# A nanobody against a Mov34/MPN/PAD-1 family protein

The target is a Mov34/MPN/PAD-1 family protein from Pseudomonadota.

Target sequence: MNCSTQKTIGGCVVARTRIVIPPAIWLAGLTELHRRGGEPHESGAFLLGKSENGKSVVSRWVFYDELDPNAYSTGVCVLYAESFDRLWSLCRKAGLAVIADVHTHPGSPTQSHSDRTNPMVSTAGHTALIIPNFACGPYWRHKLGVYRYEGDHQWTNLSGWRARGLLKTGTFR

Starting nanobody, numbered sequentially rather than by an antibody scheme: QVQLQESGGGLVQPGGSLRLSCAASGTDIDLFSLGWYRQAPGKERELVASITVFDDTKYAESVEGRFTISRDNVKNTLYLQMNSLKPEDTAMYYCRDISIISWGQGTQVTVSS

This is the structural model for those sequences.
């Protein structure tokens, strides 16, 4: 069962929110994304945090292979119901919610057909991030794929300058 | 934010054993995936062992079968039991939350005859 995040803190997913990722947490997680994927496969994670007044501050990553050791065995990120049960249990225990999901691409951060039709989180208003170049860096906000799920396999592309008001990552300035 | 403090290092003969401790404060240790890393002189830090929040463990090939990572949630402490120690295990050992870059002072392990 997926939890709706239209609830306050303590819900499972928070949608339609500004996202702040502290610099140290952002860099650490991107470094781990690269290490866990290694070339040539993608890797991914959920970003967990707390929300107040329409702003969500990310405090930790939960990598897909922590939820399922075989998450990357097919070459792309795949999680099943058991993995989501683990995720929700952690969220409840820690008092955190899923703020976004993140995964890597070999090259361009452009959302693929598979990404569009297989949302990792299917709550309308949820934010998905795509990191180019297997997260090898450099890590610039304007080089990220930023997408908002609208339901029914529909997405709003918020990449580039559009992300300025939505997403604040760990780079200064 | 969790604060981690390593201890238990020392000088030990080859074939000996040592148990490292990583005491956590500021939050419950069972809310995090944790790891032990080591850095020998002139080398990069490497992951030695990890334990996820779900108690799934992983080990570097060089230590598998000899080292055991574990967590005591009552004492809020992560452990690394190191058996059958070899000179190449000599390094500074660190524990950390694997989802955040944060390094403590570490604890030195020296294996020599």

All structures and outcomes here are computed rather than measured, so real binding may differ.

## CDR3 at positions 98 and 99

Were the binder to take on S to K at position 99, the predicted result would be a large loss of binding. The serine only grazes target A28, yet with lysine the nanobody cannot be placed reliably. A long, positive side chain may fit poorly so near target R60. The starting design remains the current lead.

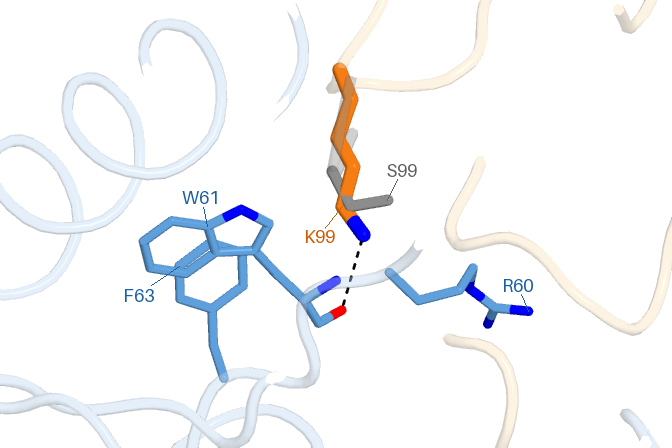
S to K at binder position 99 near target R60, W61 and F63, with the old side chain gray, the new one orange and target residues blue. Here and below, any dashes link polar atoms that lie close in one sampled model; the discussion ignores those that don't recur across predictions.

Against the target, the mutant with I to V at position 98 is expected to perform on a par with the current lead. Isoleucine brushes target E32, R36 and E66, and valine still brushes E32 and R36. There seems to be little packing to lose, and the substitution is not kept.

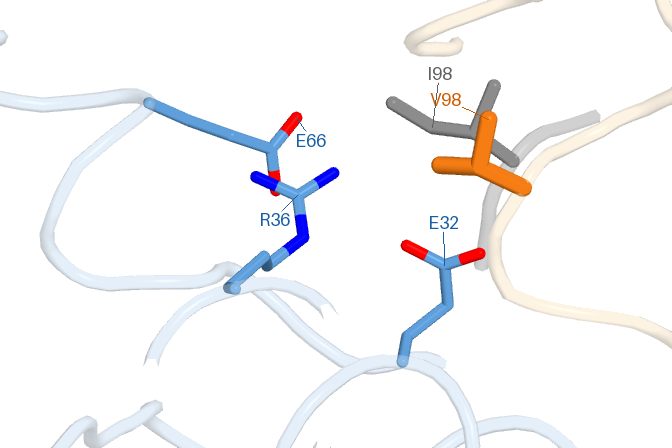
I to V at binder position 98, with target E32, R36 and E66.

## CDR1, CDR2 and the helix around target L90

So, V to L at position 53 versus the current lead: the mutant is predicted to bind more weakly. This CDR2 valine rests against target L90, whereas leucine leaves the binding mode uncertain. Both are hydrophobic, so length or branching is the likelier problem. Valine stays.

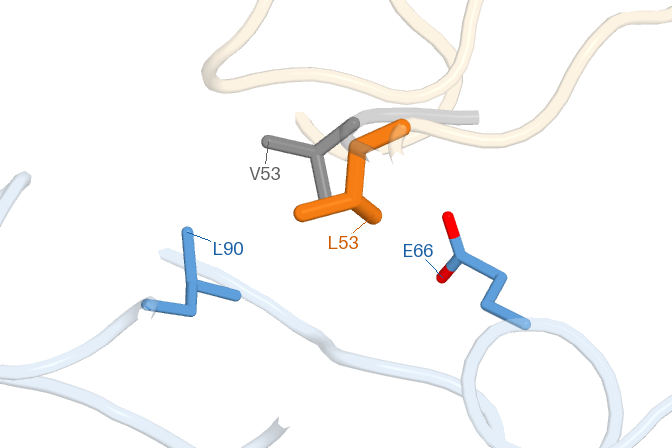
V to L at binder position 53, with target E66 and L90.

In CDR1, L to D at position 31 greatly weakens modelled binding. Leucine lies against target K93 and A94 while its backbone hydrogen-bonds to target R60, and aspartate yields no dependable complex. Despite the positive charges nearby, this spot appears to prefer nonpolar packing, and leucine is retained.

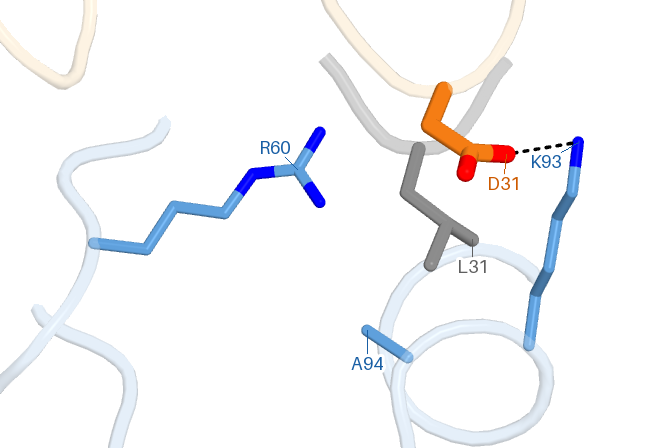
L to D at binder position 31, with target R60, K93 and A94.

Predicted affinity after F to A at position 54 is sharply reduced. The CDR2 ring nestles among target E66, L67, R86 and L90, and without it no convincing arrangement emerges. A methyl group presumably cannot fill that space, so phenylalanine stays.

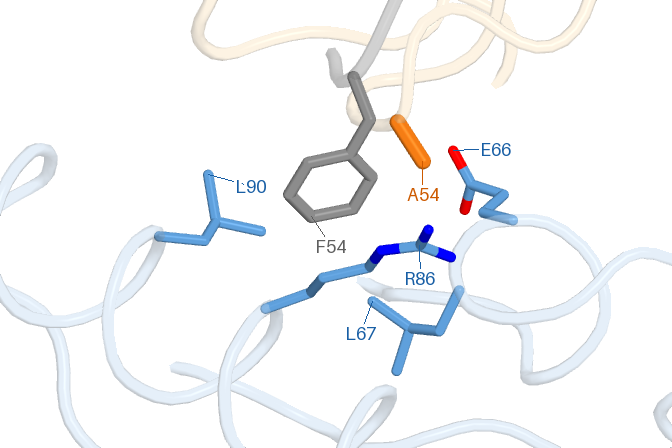
F to A at binder position 54, with target E66, L67, R86 and L90.

Were the binder to take on D to N at position 56, the result would be a large improvement in computed binding. The CDR2 aspartate forms a salt bridge with target R86, while the neutral asparagine merely skims target E66. Elsewhere, binder framework residue L47 now meets target R35 and binder S99 meets target R60, though binder K58 comes near the like-charged target R36. Giving up the salt bridge may let the whole nanobody settle better. This mutant becomes the current lead.

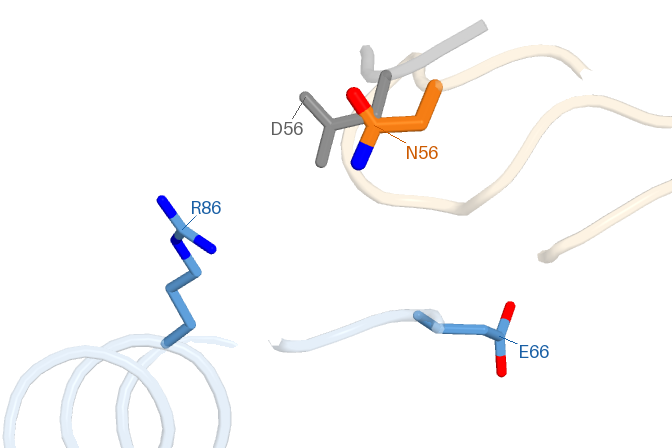
D to N at binder position 56, with target E66 and R86.

## CDR3 between the target's A28 helix and R60 strand

Against the target, the form with I to F at position 98 is predicted to outperform the current lead. In that lead, isoleucine contacts target F63; phenylalanine instead leans on target E32, and binder K58 no longer sits close to target R36. The broad ring and the eased repulsion could both contribute. F98 is carried forward alongside N56.

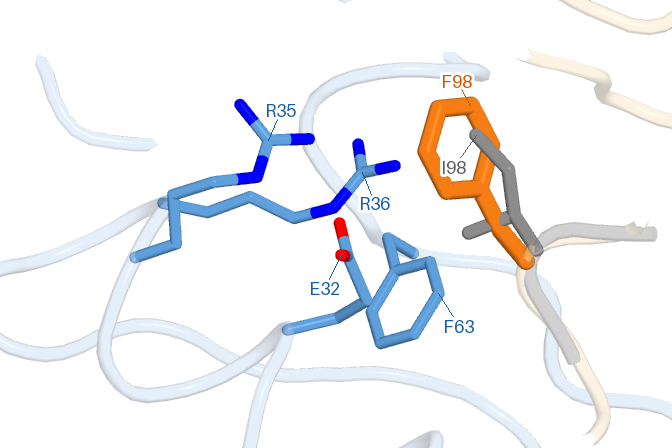
I to F at binder position 98, with target E32, R35, R36 and F63.

So, I to Y at position 100 versus the current lead: modelled binding is much weaker. Isoleucine fits against target A24 and I25, but tyrosine hardly reaches target A28. Binder L31 and Y37 gain hydrogen bonds to target R60 and E32, respectively. However, binder D97 loses its salt bridge to target R60, binder I101 its backbone bond to target A24, and binder F54 its packing against target E66. The bulky ring seems to dislodge the loop, and it is not kept.

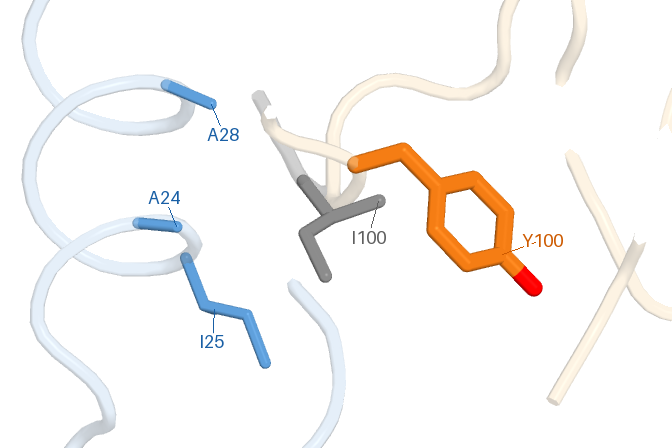
I to Y at binder position 100, with target A24, I25 and A28.

Within CDR3, pairing S to N at position 99 with I to Y at position 100 greatly weakens predicted binding. Asparagine keeps the serine's hydrogen bond to the backbone of target W61 but loses the one to target R60. Tyrosine contacts target I25 without the isoleucine's packing against target A24. Either substitution could contribute, and neither is adopted.

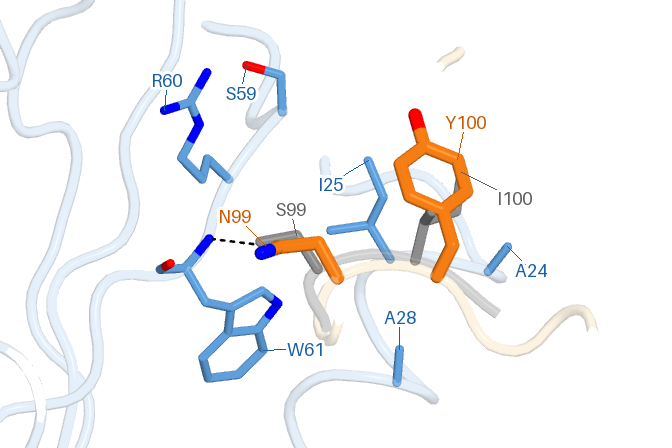
S to N at binder position 99 and I to Y at 100, with target A24, I25, R60 and W61.

Expected affinity after N to D at position 56 together with S to N at position 99 is reduced. Binder D56 recovers its salt bridge to target R86, while N99 again lacks the hydrogen bond to target R60. Further along, binder I100 leaves target A24 and I25, and binder I101 loses its backbone bond to target A24. The current lead stands.

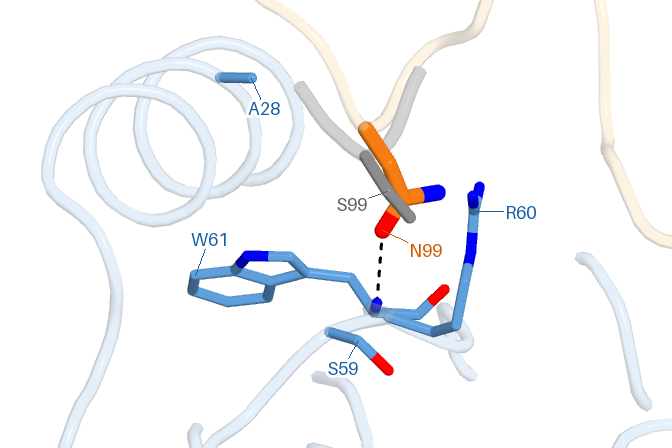
S to N at binder position 99, with target A28, S59, R60 and W61.

Were the binder to take on S to N at position 99 alone, a large loss of binding would be expected. Asparagine adds packing against target W61, but the hydrogen bond to target R60 goes, as do the same contacts of binder I100 and I101. As with lysine, the larger side chain may not fit, so serine stays. Oddly, the loss is milder with binder D56 present, which the contacts do not explain.

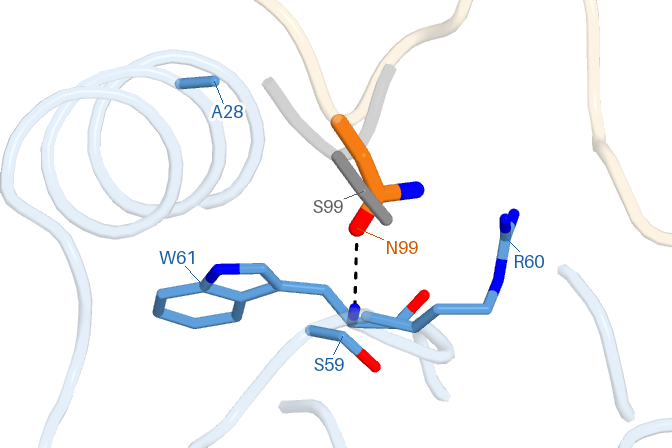
S to N at binder position 99, beside target A28, S59, R60 and W61.

Against the target, the mutant with D to W at position 97 is predicted to fare far worse than the current lead. Aspartate pairs with the charge of target R60, and tryptophan leaves no trustworthy placement. Lost charge, added bulk or both could be responsible. Aspartate is retained.

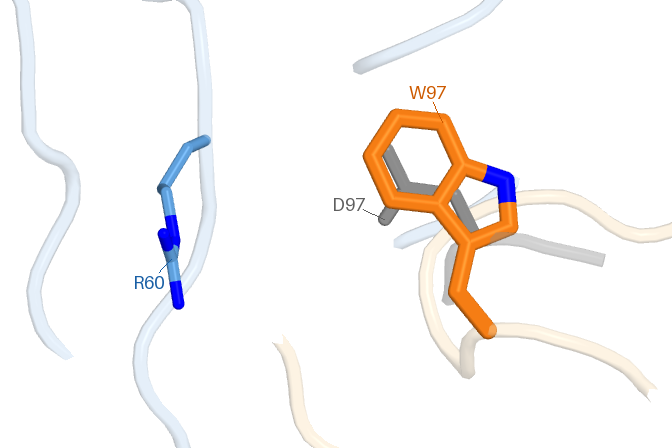
D to W at binder position 97, with target R60.

## Across the CDR loops

So, L to V at position 31 versus the current lead: they are predicted to bind about equally. Valine preserves the CDR1 packing against target K93 and A94, reaches target L90, and makes a backbone hydrogen bond to target R60. These additions bring no clear benefit, but the site evidently accepts a smaller hydrophobe where it rejects aspartate. Leucine stays.

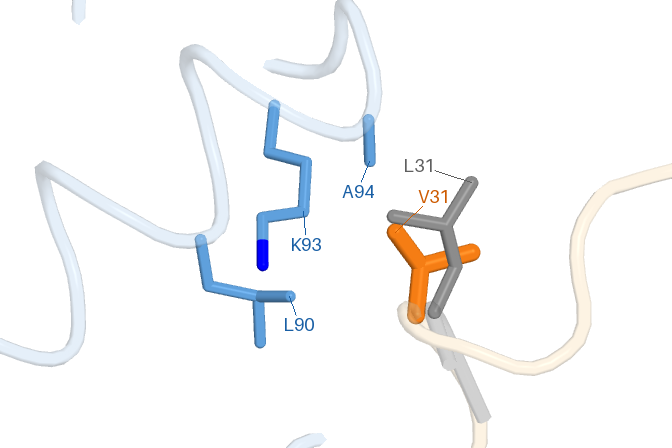
L to V at binder position 31, with target L90, K93 and A94.

In CDR3, I to S at position 101 leaves computed binding essentially as it is. Serine keeps the backbone-to-backbone hydrogen bond with target A24 and the contacts with target L27 and A28. It also rests against A24, while binder I100 slips off target I25. The main chain probably matters more than the side chain here, and the current lead is unchanged.

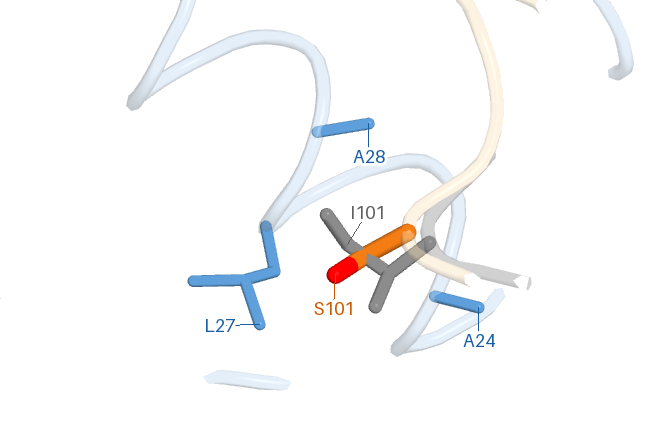
I to S at binder position 101, with target A24, L27 and A28.

Predicted affinity after F to L at position 32 and T to S at position 52 is improved. In CDR1, leucine only grazes target R60, where phenylalanine sits snugly; in CDR2, serine keeps the threonine's contact with target E66. Meanwhile, binder L31 regains its backbone bond to target R60, and binder F54 picks up target V62 and L90. Smaller side chains may let their neighbours settle closer, though neither substitution can be credited separately. Both join the current lead.

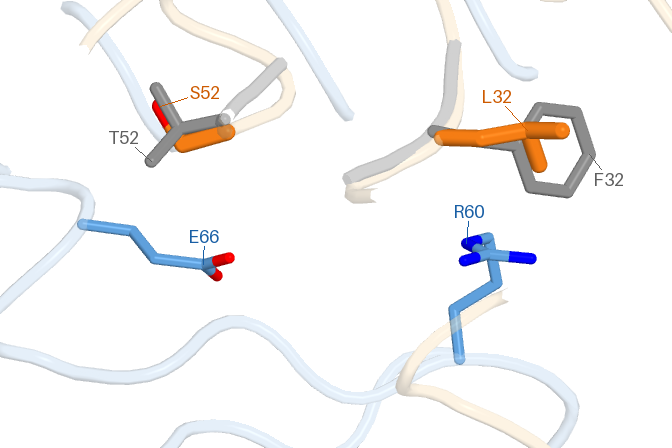
F to L at binder position 32 and T to S at 52, with target R60 and E66.

## Binder position 98 and target E32

Were the binder to take on F to N at position 98, the modelled result would be a large loss of binding. The ring lies against target E32, and with asparagine the complex has no well-defined arrangement. A small polar amide is probably a poor replacement for that packing surface, and it is discarded.

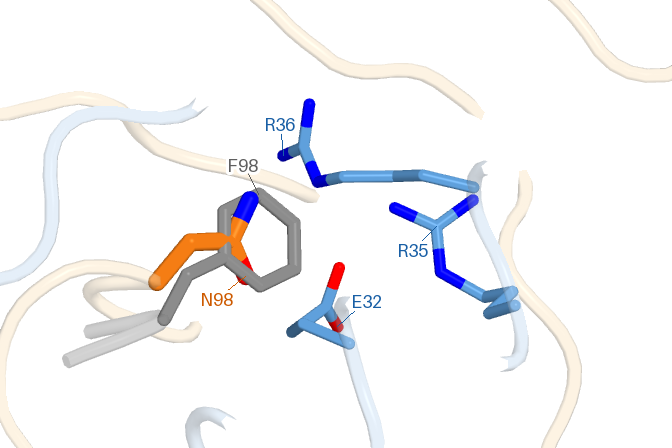
F to N at binder position 98, with target E32, R35 and R36.

Against the target, the form with F to S at position 98 is expected to do worse than the current lead. Serine makes only glancing contact with target A28 and E32, and binder L31 loses its backbone bond to target R60. This again suggests that the ring's packing matters, although the contacts do not show why serine costs less than asparagine. Phenylalanine stays.

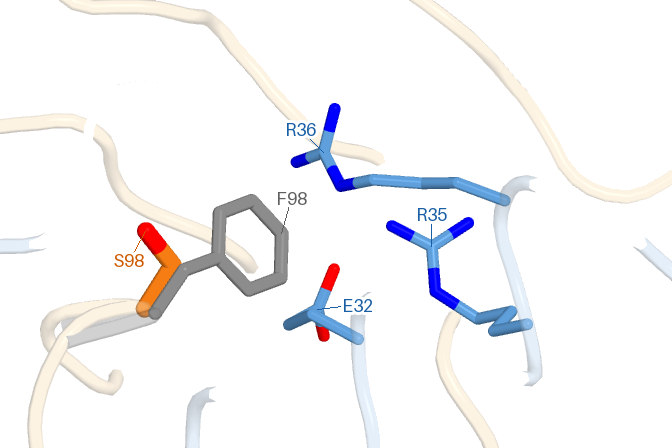
F to S at binder position 98, with target E32, R35 and R36.

## The interface as a whole

The best design carries F to L at position 32, T to S at 52, D to N at 56 and I to F at 98. It is predicted to bind far better than the starting nanobody, with a confidently modelled interface.

Final sequence: QVQLQESGGGLVQPGGSLRLSCAASGTDIDLLSLGWYRQAPGKERELVASISVFDNTKYAESVEGRFTISRDNVKNTLYLQMNSLKPEDTAMYYCRDFSIISWGQGTQVTVSS

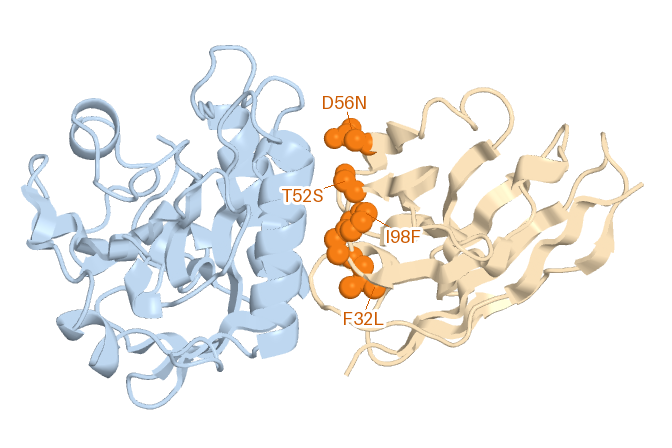
The final complex, with the target pale blue, the binder pale orange and side chains that differ from the start as orange spheres.

In CDR1 and CDR2, the predictions favor hydrophobic packing along the helix bearing target L90, K93 and A94: leucine or valine at binder position 31, valine at 53 and phenylalanine at 54. They also favor the smaller binder residues L32 and S52, taken together. Neutral N56, which ends up hydrogen-bonded to the backbone of target E66, is preferred to aspartate, at least with serine at binder position 99. Binder D30, S33 and K58 make polar contacts with target K93, E66 and D65, respectively, but their importance is untested.

In CDR3, the predictions favor aspartate at 97 to pair with target R60, an aromatic ring at 98 against target E32, a small serine at 99 bonding to target R60 and W61, and isoleucine at 100 against target A24 and I25. Binder position 101 appears to work mainly through its backbone and tolerates serine. The binder substitutions to avoid, by these predictions, are aspartate at 31, alanine at 54, small polar residues at 98, and added bulk at 53, 97, 99 or 100.